Q: Which surface of the target does this antibody Fv cover?

A: The strands, nearby loops and helix edges of an HTH arsR-type domain-containing protein from Gemmatimonadota. All structures and binding effects here are predicted; none are measured.

Q: The target sequence is: MPNTHLVRAIEPAALARAADIIKLLGHAERLKIVEVLENNAATVTEIQDALDLPQAIVSQHLAKMRGCDIVAARRDGNHVYYRIVEPKVHHILNCIRHCDT

The starting Fv, numbered sequentially along each chain, is: VH: DVQLQESGPSLVKPSQTLSLTCSVTGDSVAEYDWSWIRKFPGNRLEYMGFVSAYRGAKYNPSLKSRISITRDTSKNQYYLDLNSVTTEDTATYYCANDWLDYWGQGTLVTVSA VL: DIVLTQSPATLSVTPGNSVSLSCRASQSILKLLHWYQQKSHESPRLLIKYASTLESGIPSRFSGSGSGTDFTLSINSVETEDFGMYFCQQSFDRIPTFGGGTKLEIK

Predicted starting complex, target first:
Amino acid sequence: MPNTHLVRAIEPAALARAADIIKLLGHAERLKIVEVLENNAATVTEIQDALDLPQAIVSQHLAKMRGCDIVAARRDGNHVYYRIVEPKVHHILNCIRHCDT
Amino acid sequence: DVQLQESGPSLVKPSQTLSLTCSVTGDSVAEYDWSWIRKFPGNRLEYMGFVSAYRGAKYNPSLKSRISITRDTSKNQYYLDLNSVTTEDTATYYCANDWLDYWGQGTLVTVSA
Amino acid sequence: DIVLTQSPATLSVTPGNSVSLSCRASQSILKLLHWYQQKSHESPRLLIKYASTLESGIPSRFSGSGSGTDFTLSINSVETEDFGMYFCQQSFDRIPTFGGGTKLEIK
Repeated sequence: MPNTHLVRAIEPAALARAADIIKLLGHAERLKIVEVLENNAATVTEIQDALDLPQAIVSQHLAKMRGCDIVAARRDGNHVYYRIVEPKVHHILNCIRHCDT
Repeated sequence: DVQLQESGPSLVKPSQTLSLTCSVTGDSVAEYDWSWIRKFPGNRLEYMGFVSAYRGAKYNPSLKSRISITRDTSKNQYYLDLNSVTTEDTATYYCANDWLDYWGQGTLVTVSA
Repeated sequence: DIVLTQSPATLSVTPGNSVSLSCRASQSILKLLHWYQQKSHESPRLLIKYASTLESGIPSRFSGSGSGTDFTLSINSVETEDFGMYFCQQSFDRIPTFGGGTKLEIK
């Protein structure tokens, strides 16, 4: 008799969400930005300084990630701060750190 | 600079809908995420949910389908509707920004027959 | 859900002495933990963000430390205005949770 194996099916909505996250994080510069944000909020200028990237590039990446609810922004005085709001990002970073490439 | 102010009834009967308004000044309701939190008698805080500019609203699962958070960008206000209230919904209700560093002063809502 | 356990539930202190309040998370939350003060009839006030960063306008006698699962709020030389409730809050999940609170009261 062949063995019947039950696949632990991921809920369809959870699968669609994960696909969106993975697609958006499939960019080295966006991965670097979320790495900067992992333990703290940061402004565009702080991210620019950490990664040596132009302001326009950082802003474009943040806008894409904000549109996908990966980061959130808020204004505080003259500065706009960004933070990670998607816990799966932390798990992805952990996997990348501990996987052999 | 950001100010939030709750308004609405202080007394609601069981089985009715609790409806509250948060008026925001110094920032735009349209651009960021905006939250509702409540504090029960006995000092337990519960995050209820938020409304977002990009992906609609997200709610604490403990409130299931009883909760709705919406916004009116023309009035710079956002709203809490909590359906089918019971006496266990008696609490002080706060509006706040997503980052929870700006809070309204809170409004006590009592659910009583 | 991430559970935050605060201890002690009540802490009695003579003004001028120093205290530490504990918050323990049920899983690692990195440094994504924040501390609030709430006095009677007031809304919560953010004190410490990201475990250890002092919010603007908060007196330097407040400090925070920790990462992962164990976090501490310290108040050096408690003043009479410091009495009230203290809550920790995690922002690791999109829907945050709060600790049960520590009441700081005069001894």

VH Y32 rests against target A73 and R74. What does VH Y32R do to predicted affinity?

A: Reduces it. The arginine only grazes A73, R74 and R75, and VH D98 loses its salt bridge to target R83. Lost ring packing may matter in this setting.

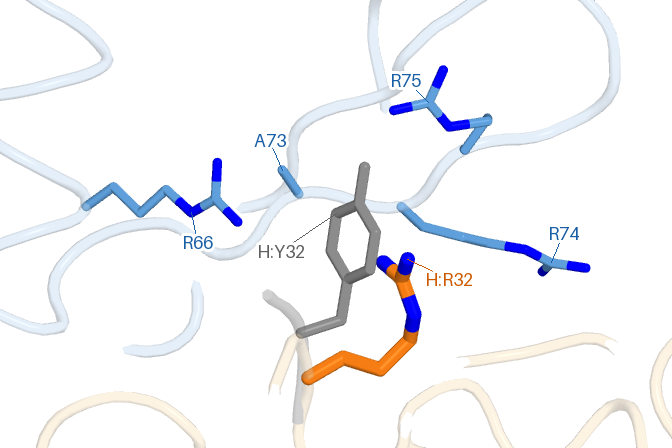
VH Y32R near target A73, R74 and R75, with the old side chain gray, the new one orange and target residues blue. In every panel, a dashed line is a polar contact in that particular model; the discussion ignores those that don't recur across predictions.

Q: VL D93 brushes target P87. Is predicted binding weaker or stronger with VL D93G?

A: Much weaker. No reliable binding pose emerges, which so slight a contact doesn't explain.

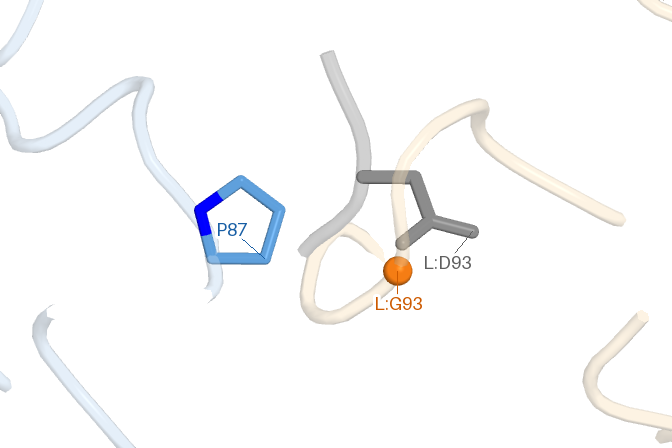
VL D93G beside target P87.

Q: VH D98 forms a salt bridge with target R83. Does VH D98K cost us binding?

A: Yes, heavily, in the prediction. The complex becomes uncertain, probably because lysine turns attraction to R83 into repulsion.

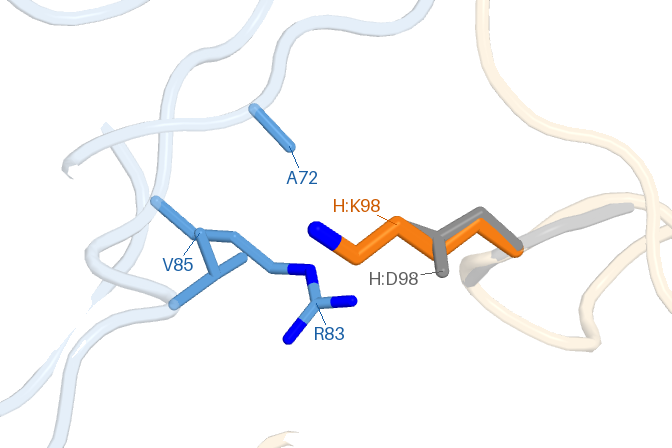
VH D98K overlaid on the working design's pose, near target A72, R83 and V85.

Q: VL S91 has marginal contact with target R83. How does VL S91E affect predicted affinity?

A: It leaves it about the same, so serine stays. The glutamate pairs with target R74, but lost packing at target Y82 and P87 may offset that.

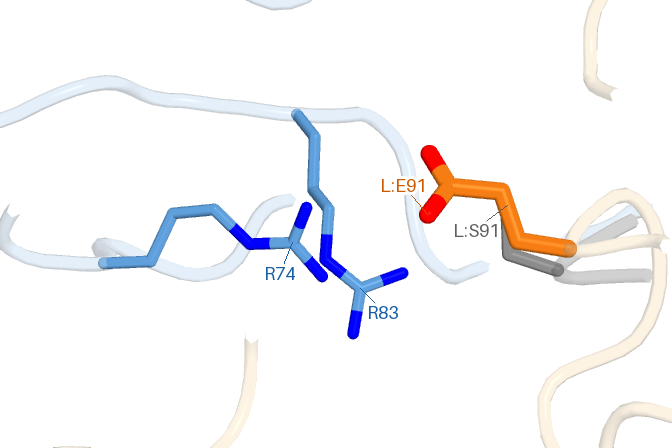
VL S91E with target R74 and R83.

Q: VH W99 packs against target A41, A73, R74 and Y81 through R83. Weaker or stronger with VH W99D?

A: Far weaker, as modelled, with no dependable pose. A small, charged aspartate presumably cannot replace the broad ring spanning these residues.

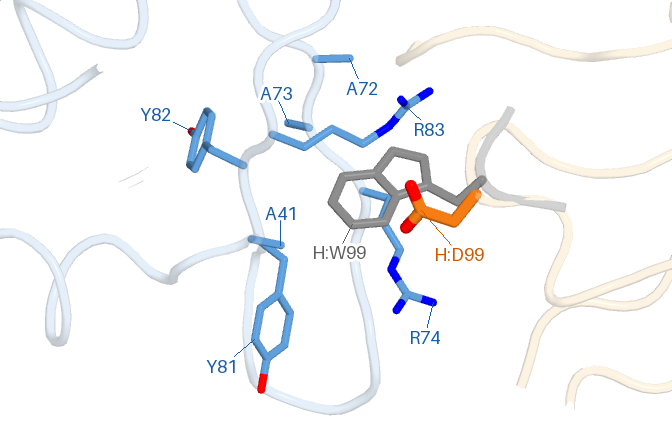
VH W99D overlaid on the working design's pose, among target A41, R74, Y81 and R83.

Q: Consider VH Y32R with VL L30N and P96H. VH Y32 contacts target A73 and R74, VL L30 contacts E38 and H90, and VL P96 has no steady partner. Is there a cost?

A: Yes, a large predicted loss. The binder finds no convincing placement, and no single substitution can be blamed.

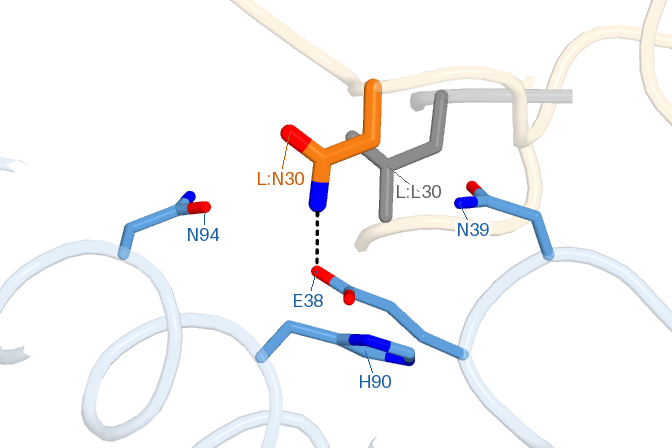
VL L30N near target E38, N39, H90 and N94.

Q: What does VH D98V, at the salt bridge to target R83, do to predicted affinity?

A: Lowers it. Valine just reaches target V85, and although VH W99 gains contacts, the VL grip on N39 and H90 loosens. Together with the lysine result, this suggests R83 favors an acidic partner.

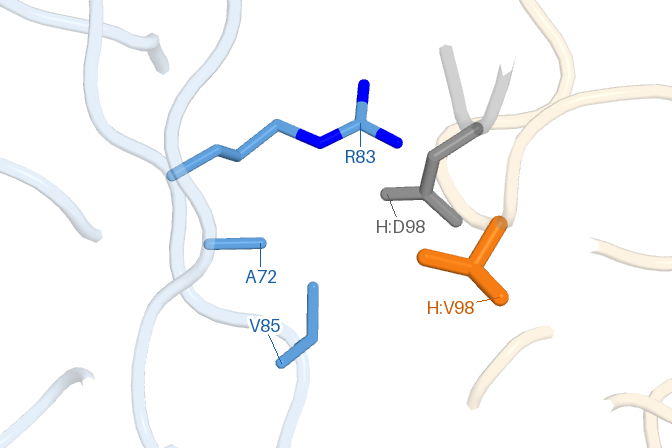
VH D98V near target A72, R83 and V85.

Q: VH W99 spans the target's strands, VL K31 has a backbone hydrogen bond with target N39, and VL S91 skims R83. Weaker or stronger with VH W99Y plus VL K31R and S91Y?

A: Much weaker in the model, without a trustworthy pose. Losing tryptophan is a plausible cause, but this variant doesn't isolate it.

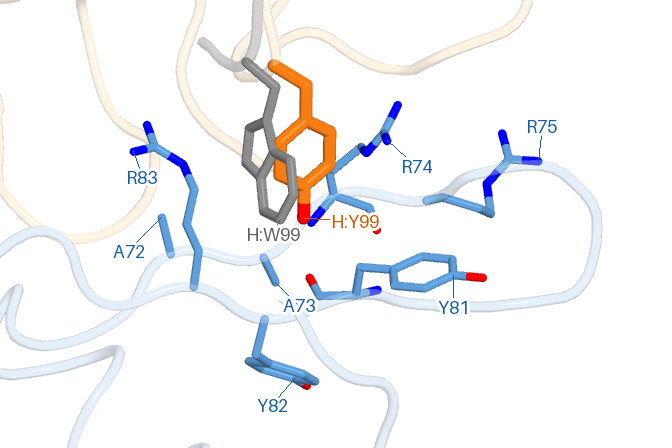
VH W99Y overlaid on the working design's pose, among target R74, Y81 and R83.

Q: VL F92 lies against target P87 and H90. Does VL F92W cost anything?

A: No, predicted binding roughly holds. The larger ring also reaches H91 without evident benefit, so the starting Fv remains the working design.

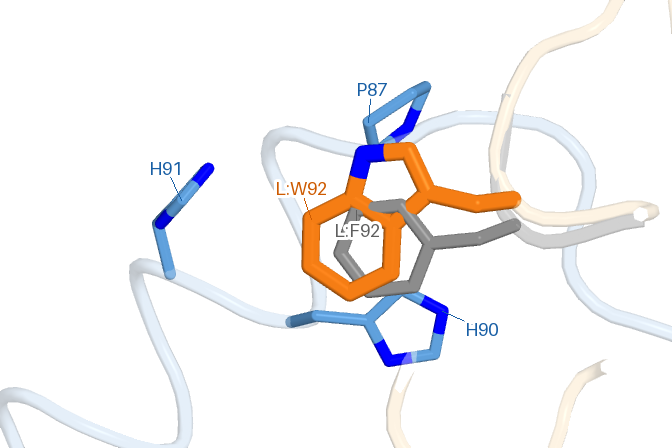
VL F92W against target P87, H90 and H91.

Q: VL L30 packs against target E38 and H90. What does VL L30N alone do to predicted affinity?

A: Raises it, and this becomes the working design. Asparagine hydrogen-bonds to H90, while VL Y50 gains contact with target N39. An amide likely suits this polar patch better than leucine.

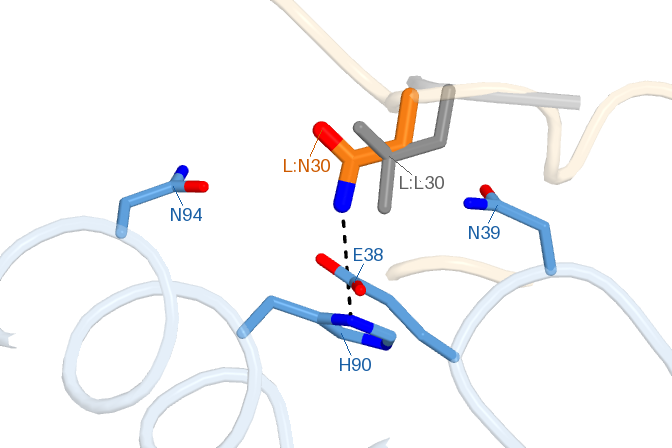
VL L30N with target E38, N39, H90 and N94.

Q: VH N97 hardly meets target R74. Weaker or stronger with VH N97E?

A: Stronger, by prediction, so it is carried forward. The longer, acidic side chain lies along R74 and forms a salt bridge, and VL K49 no longer sits near that like charge. These gains apparently outweigh a lost backbone hydrogen bond between VH E31 and target R66.

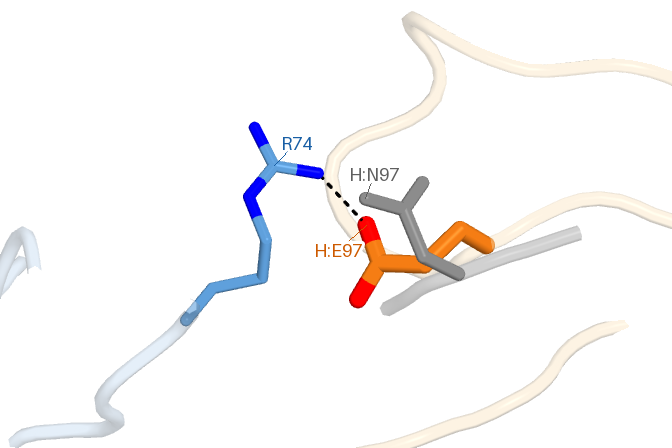
VH N97E beside target R74.

Q: VH Y32 now contacts target A73 through R75, VL F92 contacts H90 and H91, and VL D93 brushes P87. Do VH Y32R, VL F92Y and VL D93G together cost us binding?

A: No, they gain predicted binding, and all three join the working design. VH R32 hydrogen-bonds to the R75 backbone despite the like charge of R74. VL Y92 keeps H90, and G93 still brushes P87. Elsewhere, VH R55 and K58 form salt bridges with target D69.

Both Y32R and D93G hurt when made alone in the starting Fv, so context seems to matter. Perhaps VH E97 tempers the crowded positive charge, but no substitution can take individual credit.

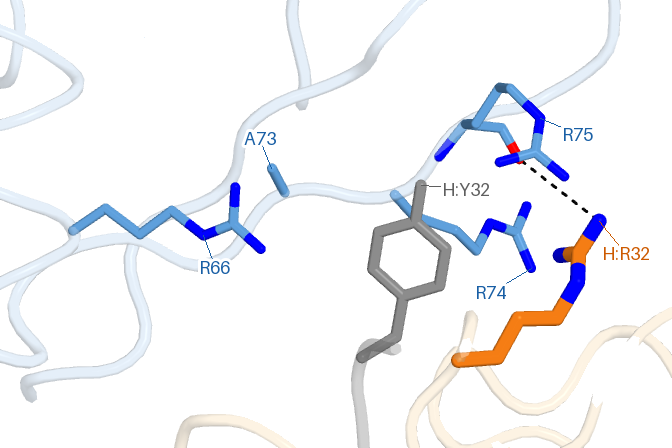
VH Y32R near target A73, R74 and R75.

Q: VH E31 has a salt bridge to target R75. What does VH E31W do to predicted affinity?

A: Reduces it. Tryptophan finds no lasting contact, so the charge pair seems to be lost with nothing in return.

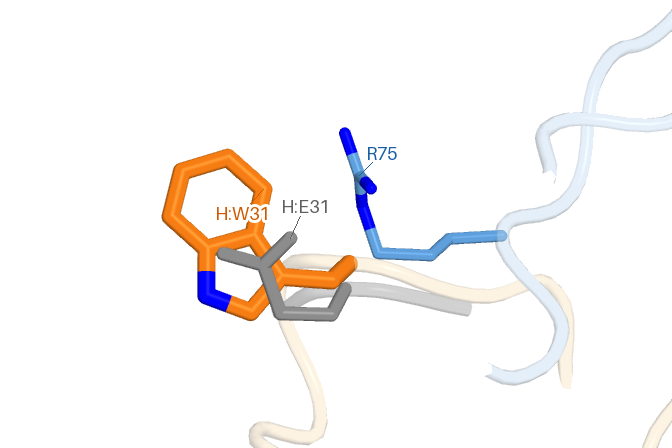
VH E31W near target R75.

Q: VH R32 bonds to the target's R75 backbone, VH E97 pairs with R74, and VL L32 rests on N39. Weaker or stronger with VH R32D and E97N plus VL L32R?

A: Predicted to be far weaker, with no credible pose. Undoing the helpful glutamate probably contributes, though the three effects can't be separated.

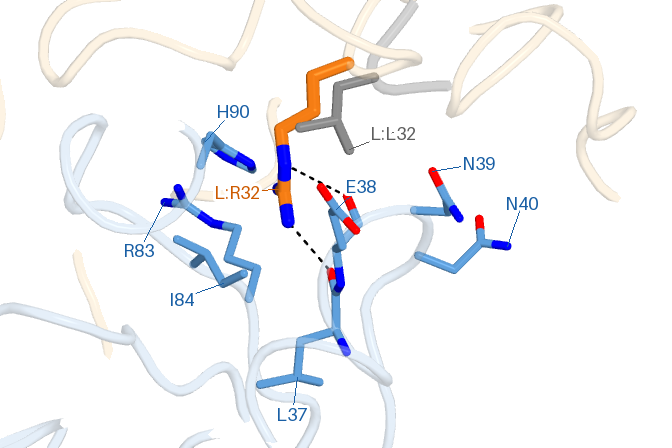
VL L32R near target E38, N39, R83 and H90.

Q: VL K31 packs against target N39 and shares a backbone hydrogen bond with it. Is there a price for VL K31N?

A: Yes, predicted binding falls. Asparagine still packs and hydrogen-bonds at N39, but VL N30 loses its bond to H90 and neighboring contacts shift, which may explain the drop.

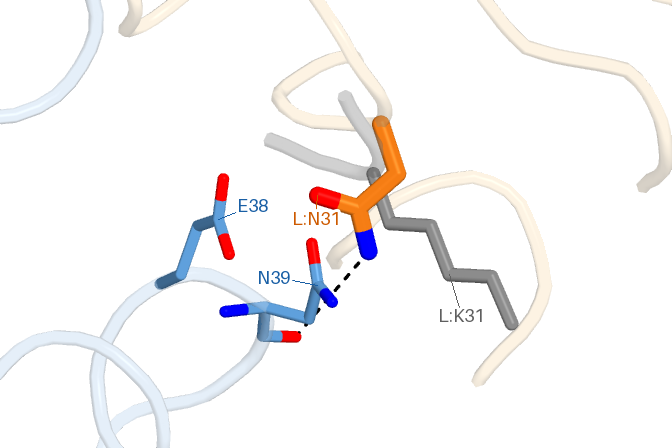
VL K31N beside target E38 and N39.

Q: Which design comes out best?

A: The one with VH Y32R and N97E and VL L30N, F92Y and D93G, predicted to bind far better than the start, with a confidently modelled interface: VH: DVQLQESGPSLVKPSQTLSLTCSVTGDSVAERDWSWIRKFPGNRLEYMGFVSAYRGAKYNPSLKSRISITRDTSKNQYYLDLNSVTTEDTATYYCAEDWLDYWGQGTLVTVSA VL: DIVLTQSPATLSVTPGNSVSLSCRASQSINKLLHWYQQKSHESPRLLIKYASTLESGIPSRFSGSGSGTDFTLSINSVETEDFGMYFCQQSYGRIPTFGGGTKLEIK

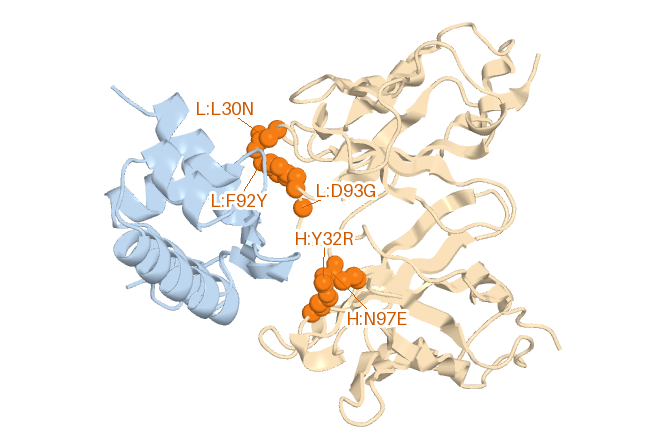
The final complex, with the target pale blue, the binder pale orange and changed side chains as orange spheres.

Q: What does this target want from a binder?

A: The predictions favor acids facing its arginines: VH D27 and E31 at R75, E97 and D101 at R74, and D98 at R83. They favor a broad tryptophan at VH 99, against target A41, R74, Y81 and R83.

On VL, they favor asparagine at 30 and an aromatic ring at 92, both facing target H90, and lysine at 31 beside N39. Basic VH R55 and K58 complement target D69, and VL R94 complements E86, though these pairings go untested on their own.

They argue against removing the acids at VH 31 and 98, shrinking VH W99, or adopting VH Y32R or VL D93G without the accompanying substitutions. An extra contact alone, as with VL S91E or F92W, need not improve predicted binding.